The target was the mannitol-specific phosphotransferase enzyme IIA component from Actinomycetes, possibly a single domain of it: MADVLARNGIRLGLTAADKWDAIAQSGALLDELGAVDPGYAQTMVDRERSVTTYIGEGVAIPHGTDAARALVRRTTLGVLQFPDGVDWNGNTVTICVAIAAKGDEHVAVLSALARILMEPDQAHTLRTSSTADDVYDLLHSIGKGIDE

The starting design was a 67-residue minibinder: NKVVELIKSYERQFRELGATKNADDFRDMLKLAYKYEGTPYAKRFAKYVHFIGYDIKQYIEERRRAQ

Predicted structure:
Amino acid sequence: MADVLARNGIRLGLTAADKWDAIAQSGALLDELGAVDPGYAQTMVDRERSVTTYIGEGVAIPHGTDAARALVRRTTLGVLQFPDGVDWNGNTVTICVAIAAKGDEHVAVLSALARILMEPDQAHTLRTSSTADDVYDLLHSIGKGIDE
Amino acid sequence: NKVVELIKSYERQFRELGATKNADDFRDMLKLAYKYEGTPYAKRFAKYVHFIGYDIKQYIEERRRAQ
Repeated sequence: MADVLARNGIRLGLTAADKWDAIAQSGALLDELGAVDPGYAQTMVDRERSVTTYIGEGVAIPHGTDAARALVRRTTLGVLQFPDGVDWNGNTVTICVAIAAKGDEHVAVLSALARILMEPDQAHTLRTSSTADDVYDLLHSIGKGIDE
Repeated sequence: NKVVELIKSYERQFRELGATKNADDFRDMLKLAYKYEGTPYAKRFAKYVHFIGYDIKQYIEERRRAQ
């Protein structure tokens, strides 16, 4: 419960036809994990249309609009790896970190993720990892500040 | 340093709102910004802070209205 990223929330070796497919897969994963109510995936599409969730270094962070926080059952991350890449407005994305976060936990998740993305070797590992354990070891600390 | 001042502003605003845990997160972020200042990684960090700024600003405004 306190762990916002579980190993079964890490999906490697995926393919997506375009960024909208990648966002749809991201929302479906959050739904499969029990993190969200129906309609959250559409809000992730709405959020990307407003301001892209591509953050550089091959990483996107699909998440819903501010109003969509009402659809979040519990703060949860999903990690989706697309090793062949997904075109994202002319940038290539290989990692989506799907975010469903309650309002008071949203900032903690974003700040913890910033520490990982500051380190280029860690971002490279996320893009190229072949095991869920390696991804988990990099990201599991994101949830610790939320429970304390 | 523009990103440093932005992180300081977020820390201050969260402390003013009584959101101590959020404020401490930005204080930790500020430490990283200083640690990597002048290195090639500083520009990546600044880009990330600017990208999340849309979400953080909205959250701060929501907290203010709730008070």

The site combined a nonpolar stretch of target helix, including Val107, Leu110, Ala114 and Met118, with neighbouring loops and charged residues such as Arg47, Glu57 and Asp66. The binder met it with helices 2 and 3. All the structures were computed, and every verdict on binding was a prediction drawn from them, never a measurement.

We begin with p.Tyr59Leu, which left the modelled interface about level. The binder's tyrosine had hydrogen-bonded to the backbone of target Gly103 and rested against Asp104 and Val107. Leucine only grazed this area, suggesting that those contacts were dispensable. The starting design remained the current lead.

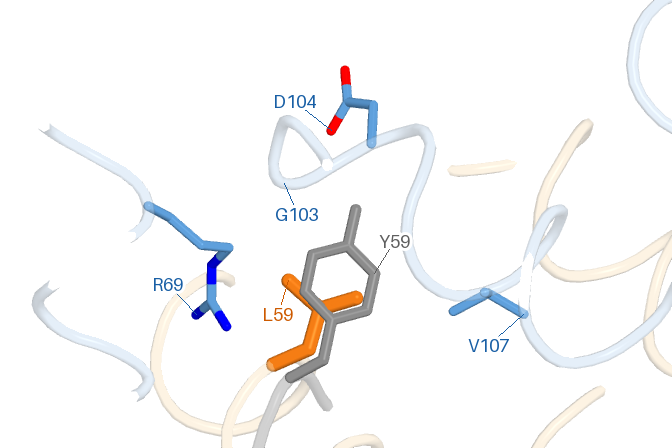
Here is p.Tyr59Leu, old side chain gray and new orange, with target Arg69, Gly103, Asp104 and Val107 in blue. These views use one predicted model apiece and draw its polar contacts as dashes; a bond that most other predictions lack is treated as absent in the text.

The mutant p.Asp25Val/p.Arg63Lys brought a predicted gain and became the current lead. On helix 2, valine kept aspartate's contact with target Ala108 and added Val107, plausibly suiting that nonpolar patch better than a charge. Neither residue at binder position 63 held a steady contact, though the mutations were never separated.

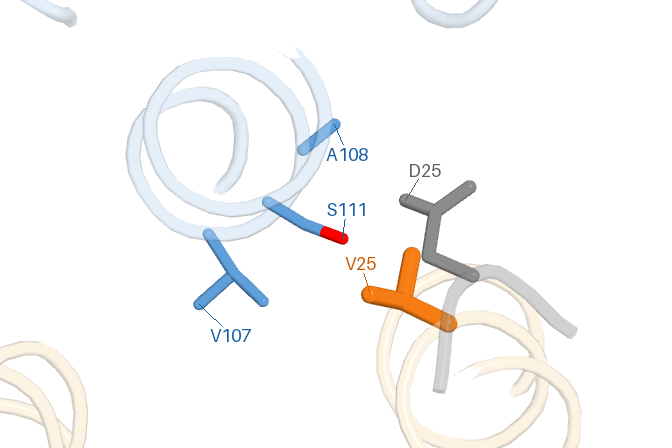
This is p.Asp25Val beside target Val107, Ala108 and Ser111.

With p.Arg44Tyr, the modelled interface deteriorated. The arginine, on helix 3, had formed a salt bridge with target Glu57 and leaned on Met118. The mutant could not be placed reliably, so the missing charge was only a likely cause.

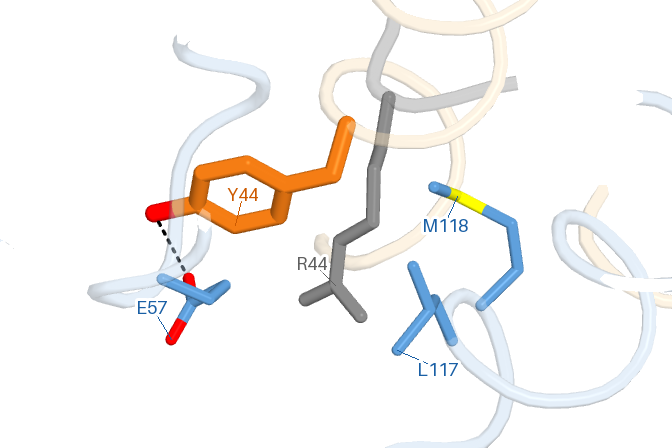
Target Glu57, Leu117 and Met118 accompany p.Arg44Tyr.

A turn away, p.Tyr41Arg improved the modelled interface and was kept. Like tyrosine, arginine lay against target Met118 and Pro120, but it added a hydrogen bond to the Met118 backbone and a salt bridge with Glu119. A long, positive side chain apparently suited this acidic edge.

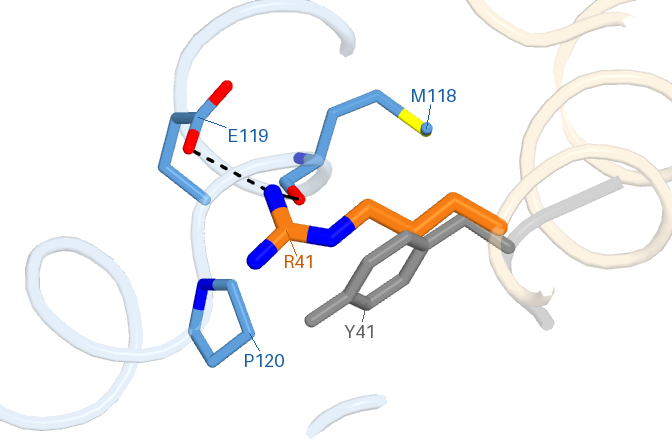
We see p.Tyr41Arg with target Met118, Glu119 and Pro120.

Next, p.Phe45Tyr/p.Ile52Gln produced a large predicted loss. Binder position 45 still touched target Met118, while position 52 traded packing against Leu110 for a hydrogen bond to Ser111. A polar amide may have been a poor replacement at a nonpolar contact, although the new tyrosine could have contributed.

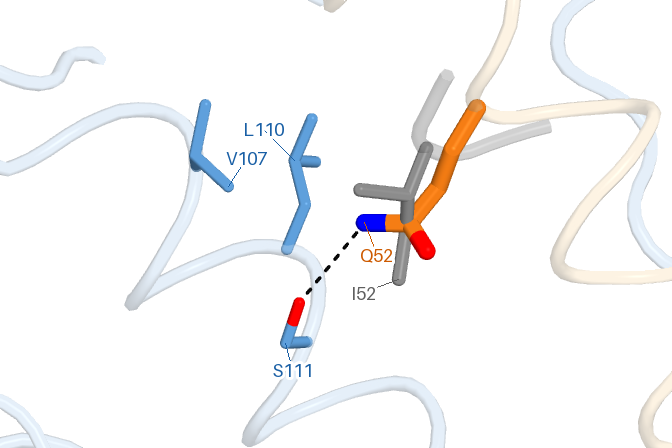
Here p.Ile52Gln appears with target Val107, Leu110 and Ser111.

The modelled interface deteriorated sharply with p.Tyr36Leu/p.Ile56Leu/p.Gln58Arg. Binder position 36 lost its hold on target Met118, position 56 stayed against Val107, and the new arginine reached Asp66 without a salt bridge. Binder Tyr48 also left target Leu117 and Met118, so thinner packing there was one possible cause.

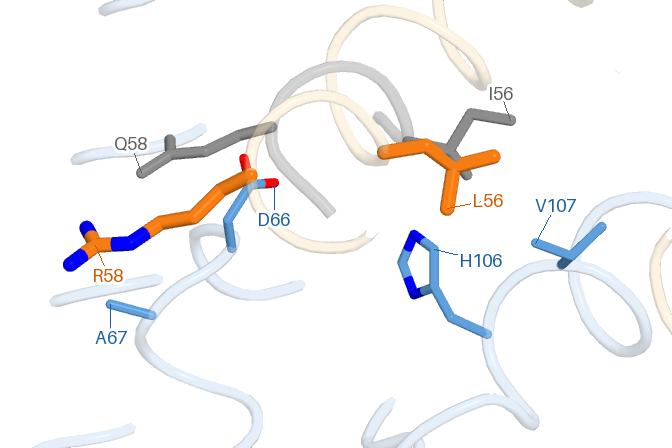
This shows p.Ile56Leu/p.Gln58Arg with target Asp66, Ala67, His106 and Val107.

For p.Asp55Arg/p.Tyr59Ala, the predicted loss was also large. Binder Asp55 had paired with target Arg47 and hydrogen-bonded to His63, while binder Tyr59 had lain against target Asp104 and His106. No dependable arrangement emerged for the mutant, but repulsion from target Arg47 was a reasonable suspect.

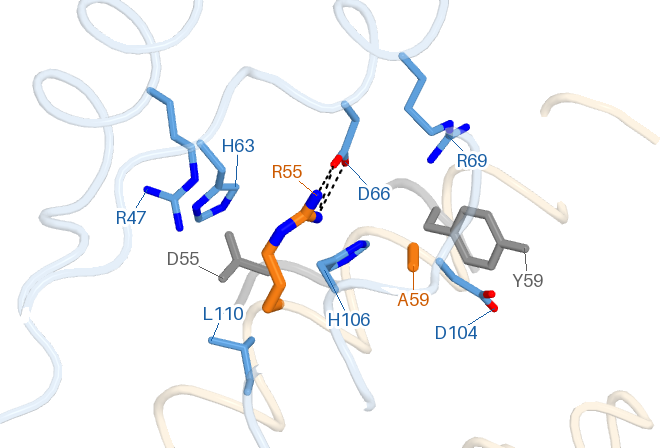
Target Arg47, His63, Asp104 and His106 frame p.Asp55Arg/p.Tyr59Ala.

Back on helix 2, p.Met29Leu gave a predicted gain and joined the current lead. Methionine had merely brushed target Ser111, whereas leucine settled against it. The less flexible side chain may have fitted that spot more readily.

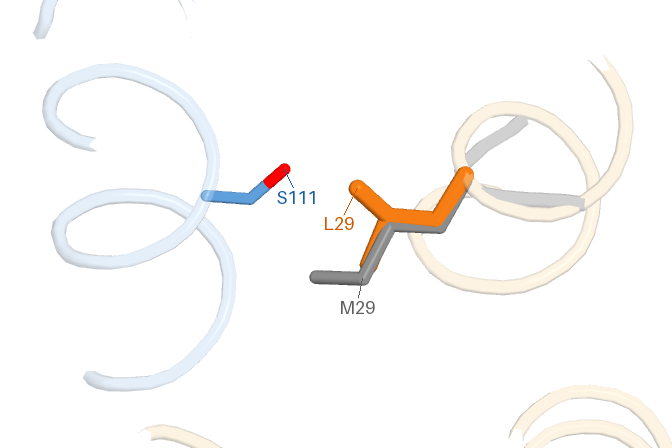
This is p.Met29Leu next to target Ser111.

With p.Ile56Ala, the modelled interface improved greatly, and the mutation was carried forward. Both side chains only skimmed target Val107, so direct contacts explained little. However, binder Ile52 gained contact with target Ser111, hinting that less bulk let helix 3 seat better.

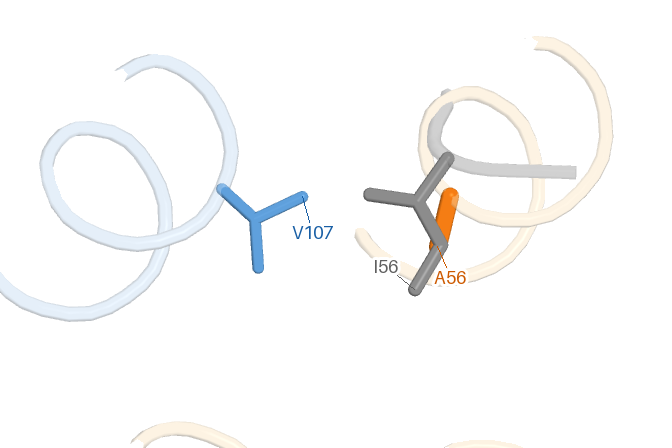
We see p.Ile56Ala beside target Val107.

A large predicted loss followed p.Tyr48Glu/p.Asp55Leu. The tyrosine had covered target Ile55, Ala114, Leu117 and Met118, and the aspartate had engaged target Arg47, His63 and His106. The mutant's placement was uncertain, and either the lost ring or the lost polar network could have mattered.

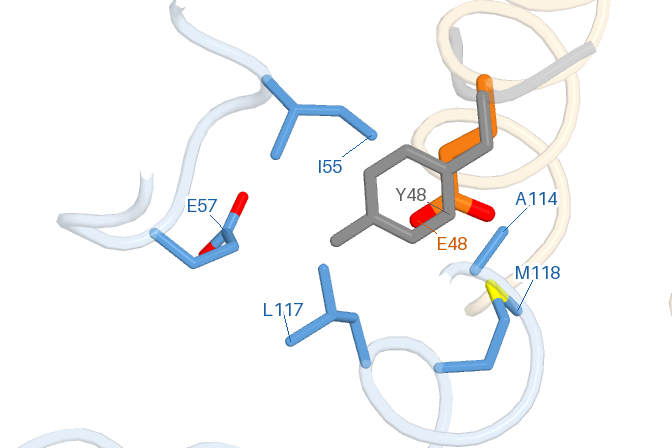
Here p.Tyr48Glu is overlaid on the earlier design's pose, with target Ile55, Glu57, Ala114, Leu117 and Met118.

The single mutation p.Tyr48Asp made the modelled interface deteriorate. Of the tyrosine's partners, aspartate retained only target Ala114. It was probably too short to span the nonpolar patch, and its charge may have been unwelcome near target Glu57.

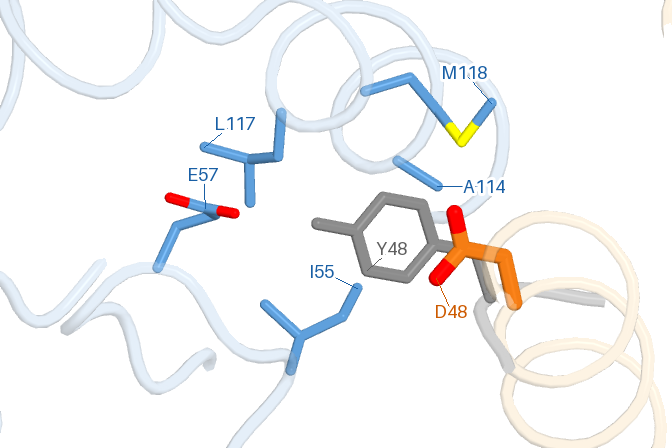
Target Ile55, Glu57, Ala114, Leu117 and Met118 surround p.Tyr48Asp.

Then came p.Leu29Phe/p.Ile52Val/p.Glu62Phe, a predicted loss. Binder Phe29 rested on target Ser111, while the shorter Val52 lost that contact and kept Leu110. Binder Phe62 removed a like charge near target Asp66 but hardly touched it. Underfilling at position 52 was plausible, though not isolated.

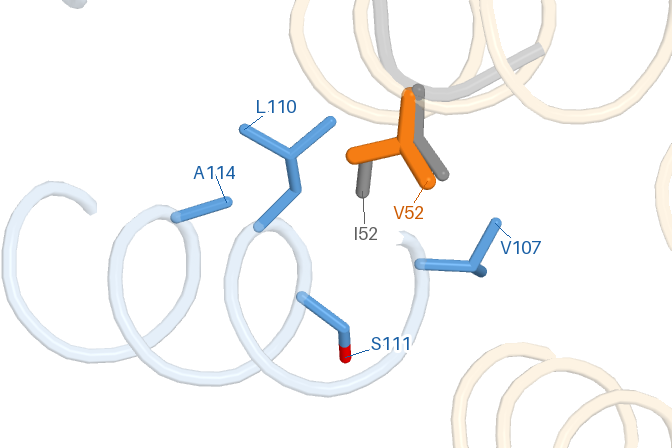
This shows p.Ile52Val with target Val107, Leu110, Ser111 and Ala114.

Under p.Arg41Tyr/p.Phe51Ala/p.Ala56Leu, the modelled interface deteriorated severely. The mutant reversed a favourable change at binder position 41, restored bulk at 56, and removed the ring that had covered target Thr53, Ile55, Ile61 and His63. It yielded no trustworthy binding geometry, and any of these mutations could have contributed.

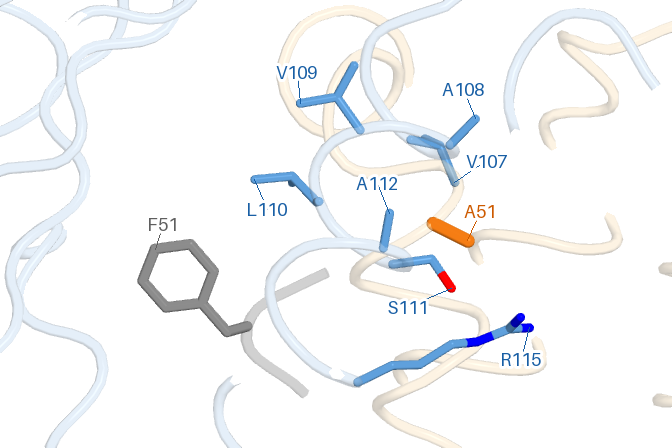
Here p.Phe51Ala is overlaid on the earlier design's pose, with target Val107 through Ala112 and Arg115.

On helix 2, p.Asn22Arg resulted in a predicted loss. Asparagine had lightly touched target Asp104 and Val107, whereas arginine formed salt bridges with Asp66 and Asp104 and bonded to the Gly103 backbone. Those additions did not explain the result. Proximity to target Arg69, or binder Asp55 losing its packing against target His63, may have outweighed them.

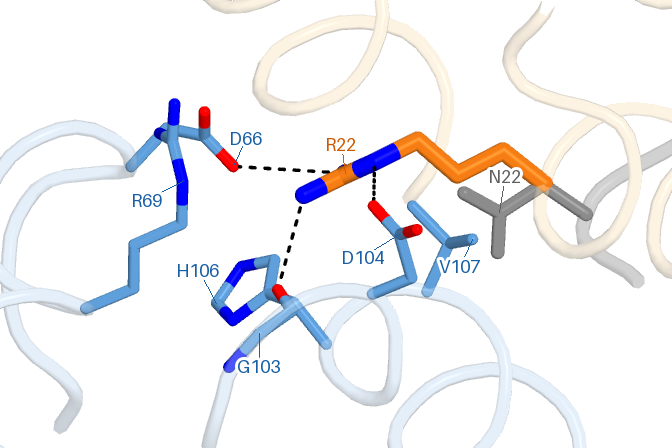
We see p.Asn22Arg with target Asp66, Arg69, Gly103, Asp104 and Val107.

The mutation p.Ile52Leu caused a large predicted loss. Both isomers contacted target Leu110 and Ser111, although binder Val25 and Tyr59 slipped from target Val107 and Gly103, respectively. The local contacts offered no explanation, but isoleucine's exact shape may have mattered to how the helices sat.

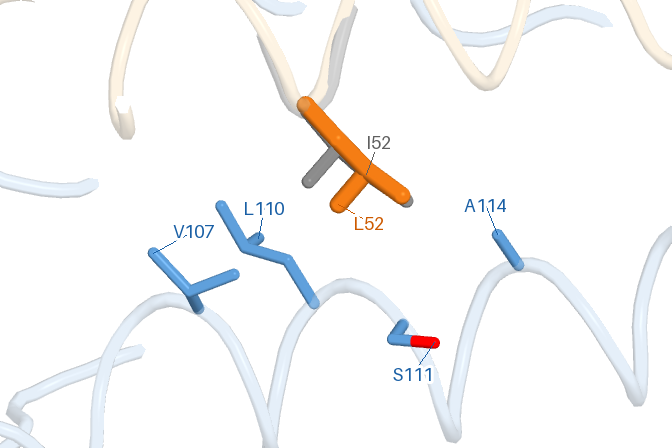
Target Val107, Leu110, Ser111 and Ala114 accompany p.Ile52Leu.

After p.Lys21Asn, the modelled interface was essentially unchanged, and the current lead stood. Lysine had scarcely reached target Asp104 and asparagine made no lasting contact, consistent with a peripheral position on helix 2.

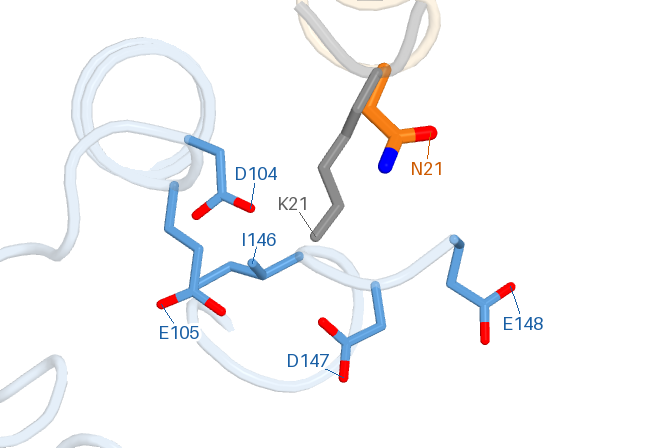
This is p.Lys21Asn with target Asp104, Glu105, Ile146, Asp147 and Glu148.

With p.Asp28Ala/p.Ala56Tyr, the modelled interface deteriorated greatly. Binder position 28 grazed target Arg115 either way. The tyrosine hydrogen-bonded to the backbone of target Val107, but binder Phe51, Ile52 and Asp55 lost interactions with target His63, Ser111 and His106, respectively. Bulk at position 56 again seemed to unseat helix 3, though this mutant could not prove it.

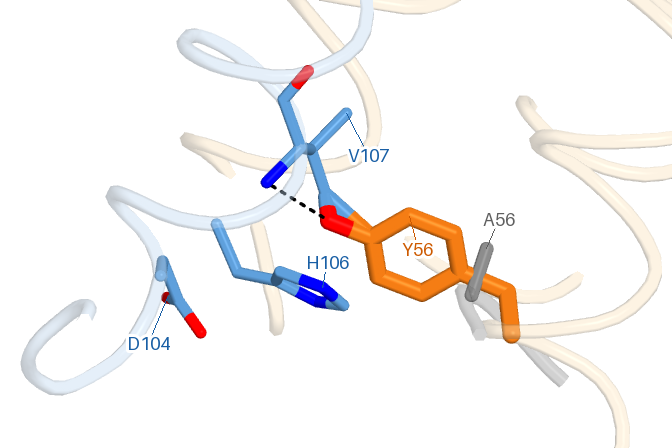
Here p.Ala56Tyr appears with target Asp104, His106 and Val107.

The mutant p.Tyr48Lys/p.Tyr59Leu/p.Glu62Ser delivered a predicted gain and became the current lead. Lysine preserved packing against target Ala114, Leu117 and Met118, while pairing with Glu57 and hydrogen-bonding to the Ile55 backbone. Leucine lay against target Asp104 and His106. Serine replaced a like charge near target Asp66 with hydrogen bonds to Asp66 and Arg69. Since p.Tyr59Leu had been neutral in the starting design, the other mutations were the likelier contributors, in unknown proportion.

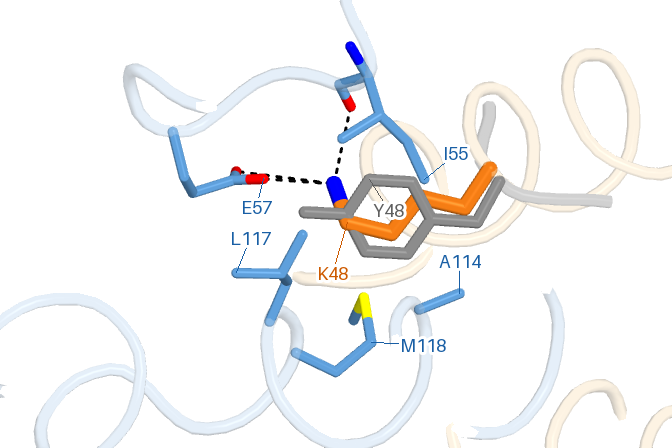
This shows p.Tyr48Lys with target Ile55, Glu57, Ala114, Leu117 and Met118.

For p.Arg44Lys, the prediction held about steady, and arginine stayed. Lysine gave up a hydrogen bond to the backbone of target Leu117 but kept the Glu57 salt bridge and Met118 contact. Together with the earlier tyrosine, this suggested that positive charge mattered most here.

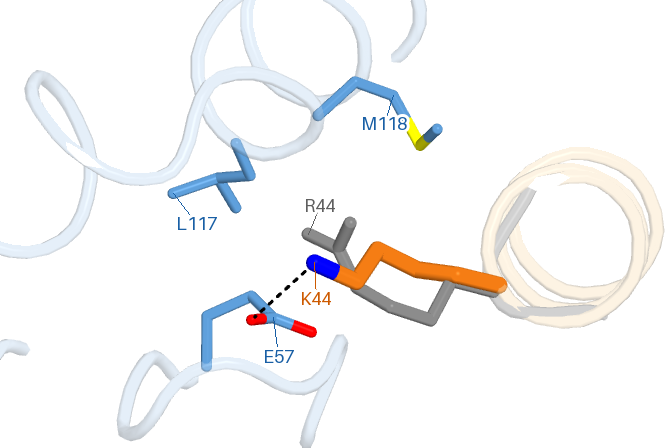
Target Glu57, Leu117 and Met118 frame p.Arg44Lys.

The best design overall carried p.Asp25Val/p.Met29Leu/p.Tyr41Arg/p.Tyr48Lys/p.Ile56Ala/p.Tyr59Leu/p.Glu62Ser/p.Arg63Lys. Its interface was confidently modelled and represented a large predicted gain over the start.

Its sequence was: NKVVELIKSYERQFRELGATKNADVFRDLLKLAYKYEGTPRAKRFAKKVHFIGYDAKQLIESKRRAQ

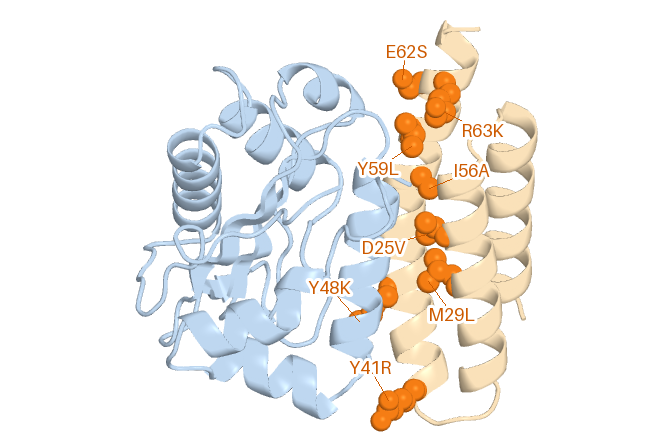
The whole final complex shows the target in pale blue, the binder in pale orange, and side chains differing from the start as orange spheres.

So what did this target want from a binder? The predictions favoured an interface carried by helix 3, with aromatic Phe51 against the target's loops, Ile52 on target Leu110 and Ser111, and acidic Asp55 facing target Arg47 and His63. Beside them, a small alanine at binder position 56 gave the clearest predicted gain of any single mutation.

Around that centre, they favoured long, positive side chains at binder positions 41, 44 and 48, able to lie along target Met118 and reach Glu57 or Glu119. On helix 2 they preferred leucine at 29. Nonpolar valine at 25 and small, polar serine at 62 also fitted, though these, like Lys48, were tested only in combination.

The choices to avoid in the binder were an acid at 48, tyrosine at 44, arginine at 22, bulk at 56 and even a conservative swap at 52. Every mutant that replaced binder Phe51 or Asp55 also suffered a large predicted loss, though each carried other mutations too.